Client: The target is a DUF6932 family protein from Nocardioides: MEWNVVLPALTADGLLPPAGAPYLTDMDELRQIFVDGAPAFRDERARVFTALELHLGLARERVGAGIHAWIDGGFITHKTWAAPHDADVALVISPTAHFVVDEVLPLLTLKDVSAVEPKLATARLQPMGGLVDAFLVPDQPAARATWHDTWSSVKDATGVIVQGQRKGYVEVIL

The starting nanobody, numbered sequentially along its chain, is: QVQLQESGGGLVQAGGSLRLSCAASGSTSGIGRMGWYRQAPGKQREFVAISMKFFGFYAGSVKGRFTISRDNAKNTVYLQMNSLEPEDTAVYYCNVYVSSKEYWGQGTQVTVSA

Consultant: All structures and binding effects here are computed predictions, which only experiments could confirm.

Client: What does G56L + F57L + Y58R do in the nanobody's CDR2 loop?

Consultant: Predicted binding is much weaker. Originally, G56 and Y58 form backbone hydrogen bonds with the target's strand at F99, Y58 also bonds to its V101, and F57 rests against its hydrophobic F99, V101, V104, L108 and L136. The variant has no reliable pose, and the loss cannot be assigned to any one substitution.

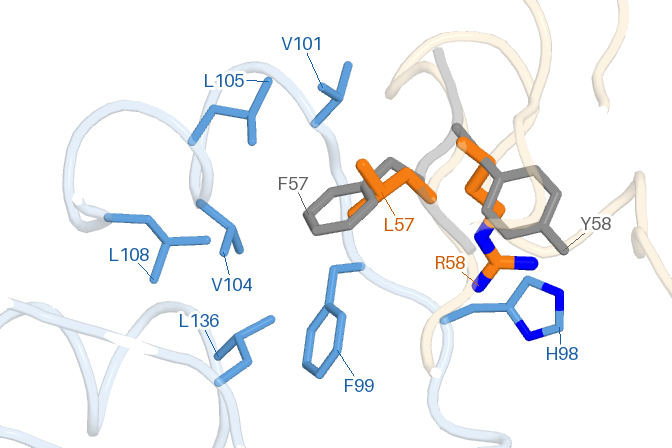
F57L and Y58R near target H98, F99, V101 and V104, with old side chains gray, new ones orange and target residues blue. In every panel, a dashed line is a polar contact in that particular model; only those that persist from model to model count as bonds in the text.

Client: What about F55V?

Consultant: It ranks far lower. The binder's F55 sits among the target's I93, P95, F99, L136, V137 and P138. With valine, the complex cannot be modelled confidently. Valine is hydrophobic too, but probably too short to fill that pocket.

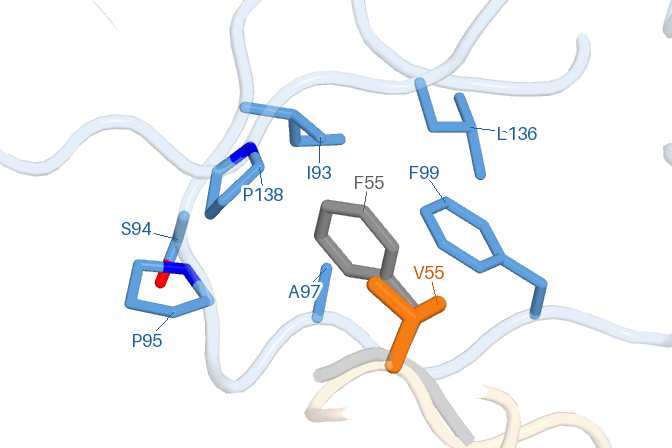
F55V, laid onto the earlier pose, near target I93, P95, F99, L136 and P138.

Client: And F54R, next door?

Consultant: Predicted affinity is much lower. F54 lies against the target's P138, a typical pairing of an aromatic face with a proline ring. Arginine yields no dependable pose, and its flexible, charged side chain may be a poor partner for that surface.

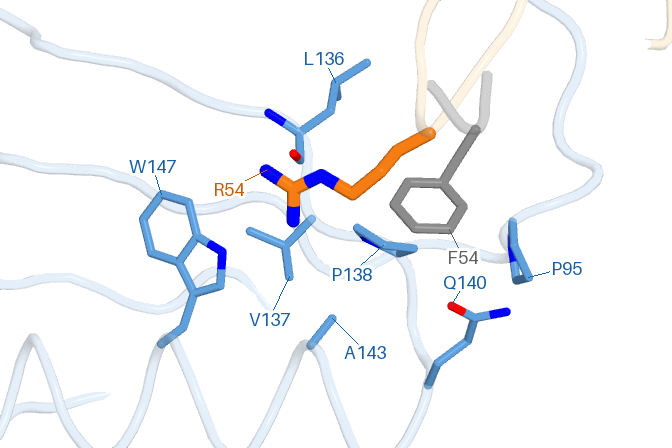
F54R, superimposed on the earlier pose, beside target P95, P138 and Q140.

Client: How does G56Y fare by itself?

Consultant: It is predicted to bind more tightly and becomes the current lead. Glycine offered only a backbone hydrogen bond to the target's F99. Tyrosine keeps that, adds another to A97, and lays its side chain against T96 and H98, which plausibly steadies the pairing of the two backbones. Nearby, the binder's F54 reaches target Q140, and its Y58 gains a hydrogen bond to target H98.

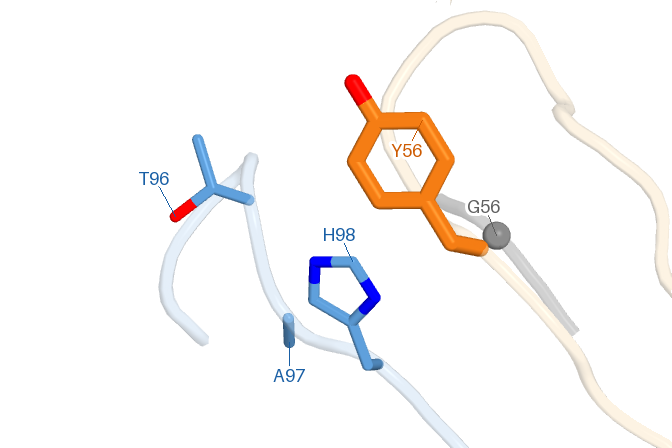
G56Y beside target T96, A97 and H98.

Client: With Y56 in place, what does F54W do?

Consultant: Predicted binding is essentially unchanged. Tryptophan touches the target's P95, P138 and Q140, just as phenylalanine does in the current lead. The larger ring system finds no new partner, and F54 stays.

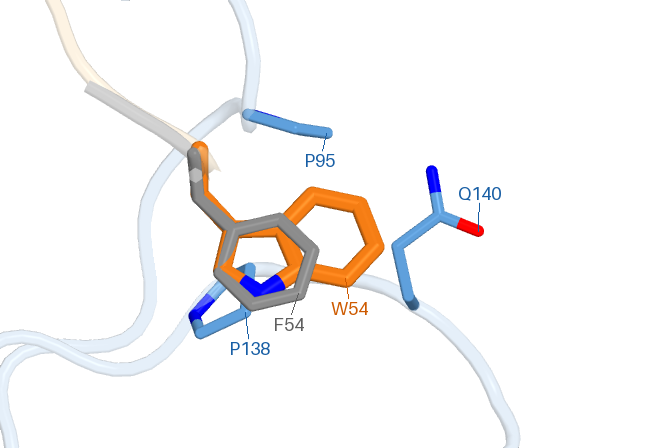
F54W against target P95, P138 and Q140.

Client: What happens with Y58K?

Consultant: Predicted affinity is higher, so K58 joins Y56 in the current lead. Lysine gives up tyrosine's packing and hydrogen bond with the target's H98, but keeps the backbone bonds to F99 and V101 and leans on V100. The binder's F55 also gains a backbone bond to target P95, and framework residue K63 forms a salt bridge with target E103. The benefit may come from this wider settling of the interface.

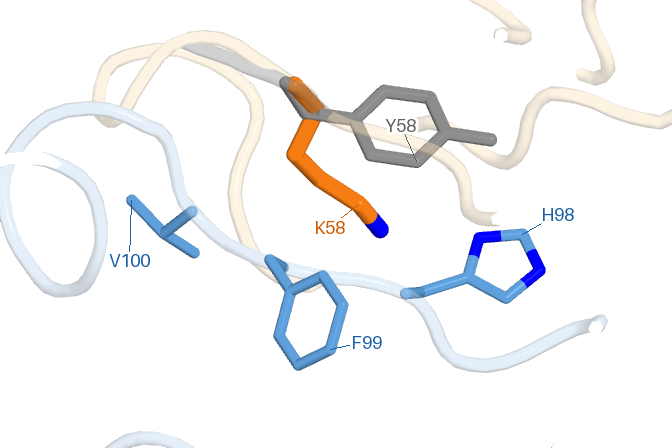
Y58K alongside target H98, F99 and V100.

Client: And F54W in this K58 background?

Consultant: Here the design is inferior by the score. Tryptophan still meets the target's P95, P138 and Q140, but neighboring F55 loses its backbone bond to P95. The extra bulk may disturb a bond that the earlier background did not have, which would explain why the same substitution was neutral there.

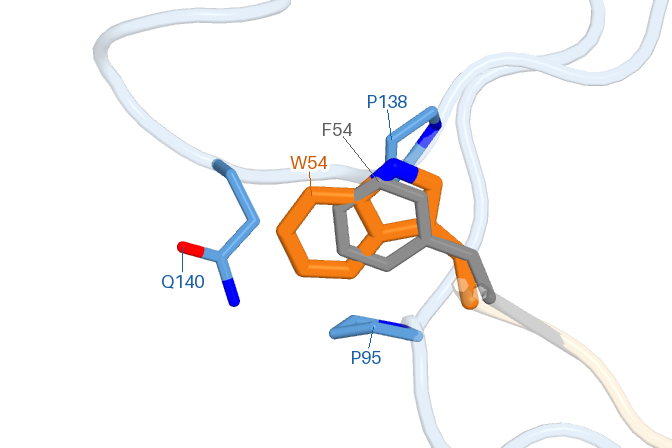
F54W in the K58 background, near target P95, P138 and Q140.

Client: How does F55M compare with the current lead?

Consultant: It is predicted to bind far more weakly. F55 occupies the pocket around the target's I93, F99 and L136 while its backbone bonds to P95, and methionine leaves the pose uncertain. Since methionine is longer than valine, the pocket seems to need a flat, rigid ring as well as reach.

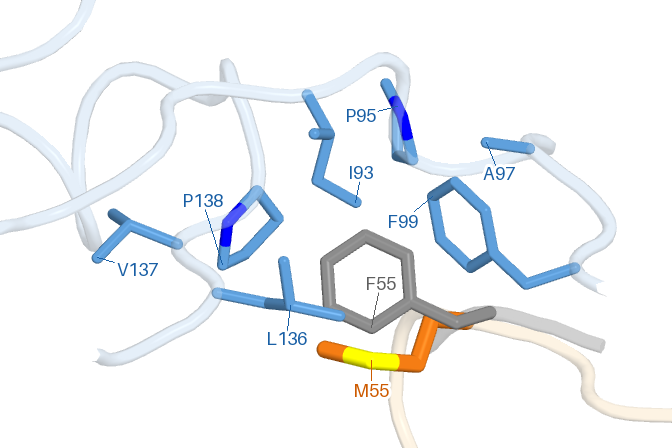
F55M among target I93, P95, F99, L136 and P138.

Client: What about F54G + F55L + Y56D?

Consultant: That ranks far lower, with no trustworthy pose. It removes the rings that cover the target's P95 and P138, fill the pocket by F99, and rest on T96 and H98. Lost packing is a likely cause, though the individual effects cannot be separated.

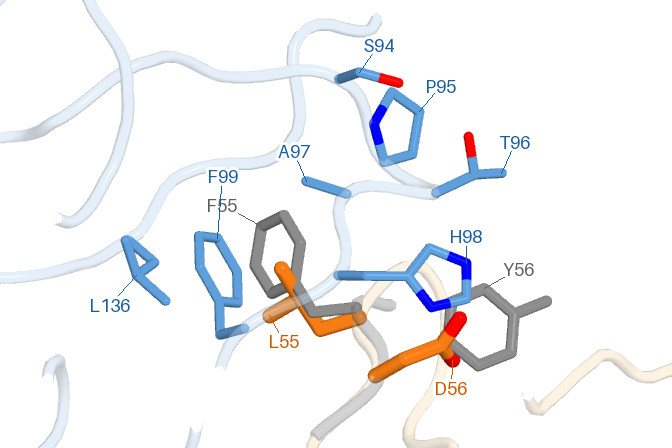
F55L and Y56D, placed on the earlier pose, near target P95, T96, H98 and F99.

Client: What does F54T give?

Consultant: Predicted binding is much weaker. Threonine still touches the target's P95 and P138 but no longer reaches Q140, and the binder's K58 loses contact with target V100. These changes look modest for so large a drop. Possibly a small polar side chain covers the prolines much less well than a ring does.

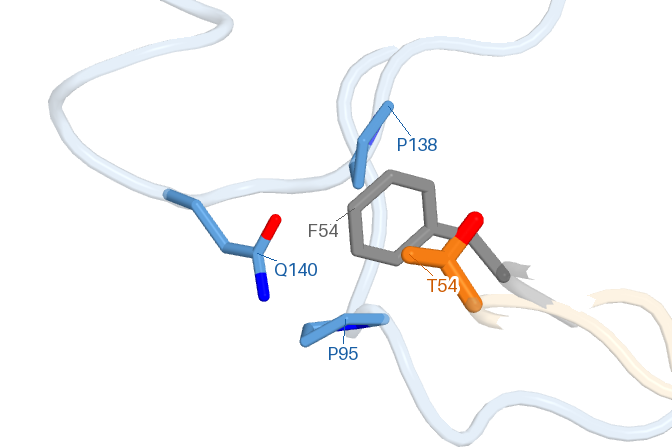
F54T near target P95, P138 and Q140.

Client: And F54G + Y56P + F57Y?

Consultant: The design is far inferior by the score, and its placement is unresolved. Glycine removes the ring over the target's prolines, proline lacks the backbone NH that position 56 can offer the target strand, and tyrosine adds a hydroxyl where F57 meets the nonpolar F99 and V101. Any of these could contribute.

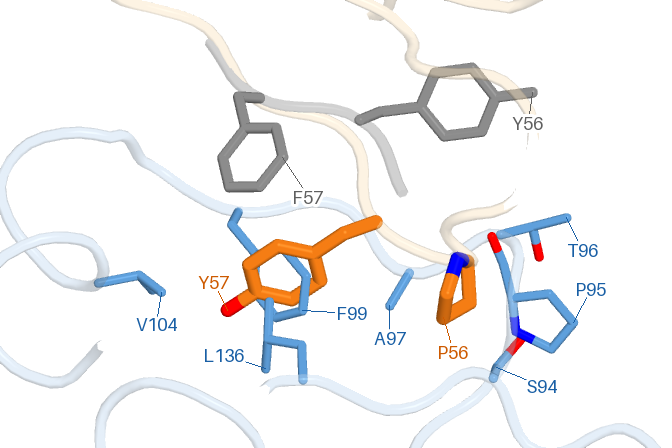
F57Y and Y56P, overlaid on the earlier pose, near target T96, A97, F99 and V104.

Client: How about F54Y + F55Y + Y56M?

Consultant: Predicted affinity falls steeply. M56 preserves the contacts of Y56, but Y54 holds only the target's P138, losing P95 and Q140. Y55 stays in the pocket and hydrogen-bonds to the backbone of target V137, yet loses packing against V137 and P138 and the backbone bond to P95. The added hydroxyls may shift the two rings, although methionine could share the blame.

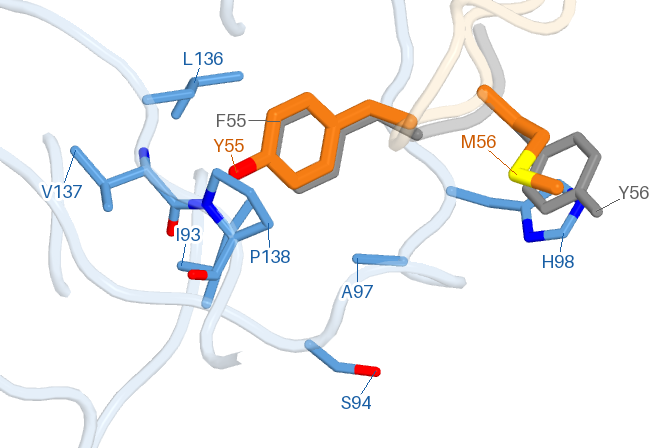
F55Y and Y56M near target I93, A97, H98, L136 and V137.

Client: What does Y56P do alone?

Consultant: It ranks far below the current lead and has no convincing pose. Y56 packs against the target's T96 and H98 and makes backbone bonds with A97 and F99. Proline removes the aromatic ring, cannot donate a backbone hydrogen bond and restricts the chain's shape, so it probably breaks the strand pairing.

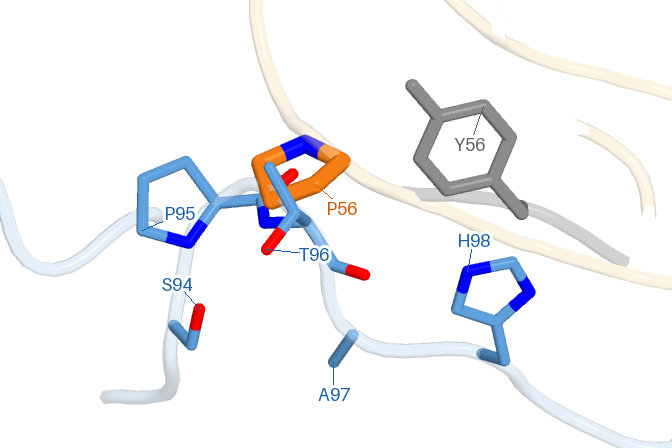
Y56P, laid onto the earlier pose, beside target T96, A97 and H98.

Client: What is the result of F54L + F55I + F57L?

Consultant: Predicted binding is far weaker, and no clear binding mode emerges. The phenylalanines cover the target from P95 and P138 across to F99 and V101. Their replacements are all hydrophobic, which suggests that greasiness without the size and shape of the rings is insufficient, without showing which position matters most.

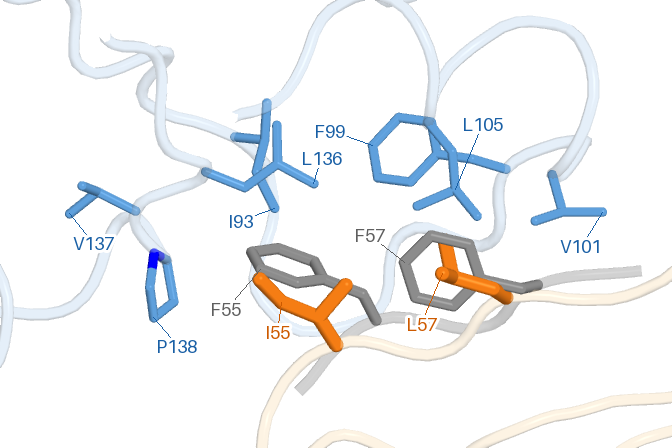
F55I and F57L near target I93, F99, V101 and L136.

Client: And G32L + Y56P + K58Y?

Consultant: This is predicted to bind much more weakly, again without a settled pose. G32, in CDR1, has no steady target contact, and tyrosine at 58 made the backbone bonds to target F99 and V101 in earlier designs. Y56P is the likeliest cause, since it produces a large loss alone.

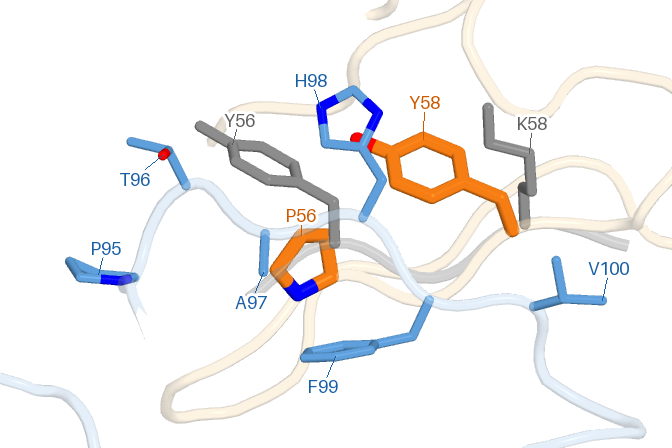
K58Y and Y56P along target T96, A97, H98, F99 and V100.

Client: What about F54Q?

Consultant: Predicted affinity is far lower. The ring against the target's P95, P138 and Q140 becomes a flexible polar amide, and the pose becomes unreliable. Together with arginine and threonine, this suggests that the site prefers a broad nonpolar face.

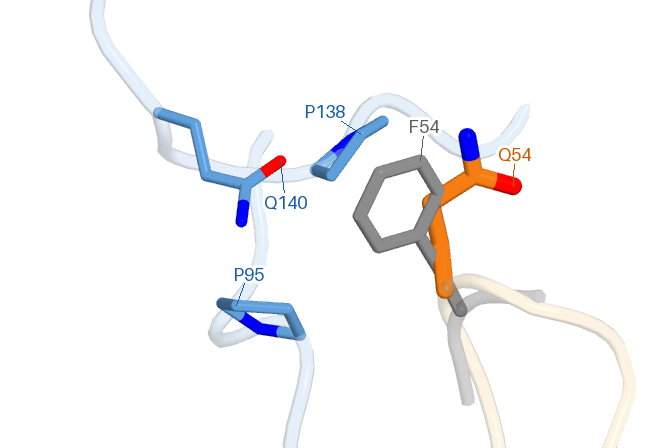
F54Q beside target P95, P138 and Q140.

Client: How does R33E + F57W + K58H fare?

Consultant: Predicted binding is stronger, and this becomes the current lead. In the preceding lead, F57 touches only the target's F99 and V101, whereas W57 also reaches V104, L105, L108 and L136. H58 keeps the backbone bonds to F99 and V101, and trades lysine's contact with V100 for packing and a hydrogen bond with target H98. The binder's K63 adds packing against target E103, while F55 loses touch with target V137. Neither arginine nor glutamate at CDR1 position 33 contacts the target steadily. Fuller hydrophobic coverage by tryptophan is an attractive explanation, but no design isolates it.

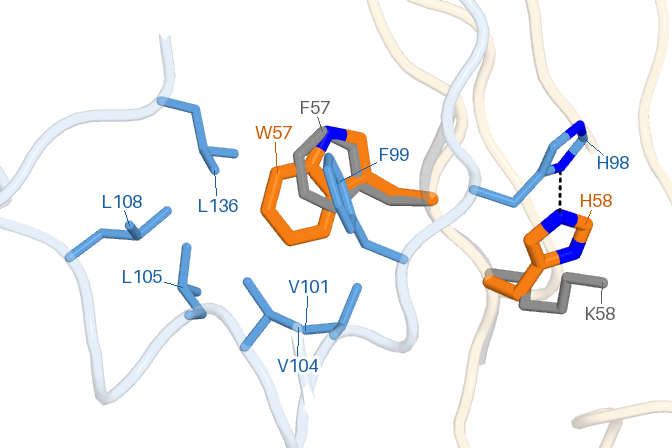
F57W and K58H against target H98, F99, V101, V104, L105, L108 and L136.

Client: Which design is best overall?

Consultant: That last one, which differs from the start by R33E + G56Y + F57W + Y58H. It ranks far higher than the starting nanobody and has a confidently modelled interface. Its sequence is: QVQLQESGGGLVQAGGSLRLSCAASGSTSGIGEMGWYRQAPGKQREFVAISMKFFYWHAGSVKGRFTISRDNAKNTVYLQMNSLEPEDTAVYYCNVYVSSKEYWGQGTQVTVSA

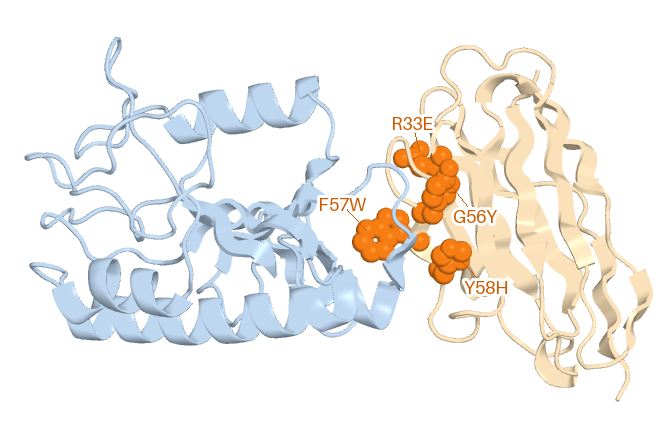
The final complex, with the target pale blue, the binder pale orange and side chains that differ from the start as orange spheres.

Client: What does this target want from a binder?

Consultant: The predictions favor a CDR2 whose backbone pairs with the target from P95 to V101, with binder positions 54 to 58 carrying the interface. Phenylalanine is preferred at 54, over the target's P95 and P138, and at 55, in the pocket lined by I93, F99 and L136. Position 56 favors tyrosine over glycine, covering target T96 and H98 while keeping its backbone bonds. Position 57 appears to suit a large aromatic against the patch around target V101 and V104, with tryptophan in the best combination. Position 58 accepts lysine, histidine or tyrosine, each preserving the strand pairing. From the framework, F47 supports the interface at target V101, and K63 supplies a positive charge for target E103.

The predictions argue against small or flexible polar side chains at 54, aliphatic replacements at 55 and proline at 56. Even tryptophan at 54 is neutral at best, so extra bulk seems useful only where there is more target surface for it to cover.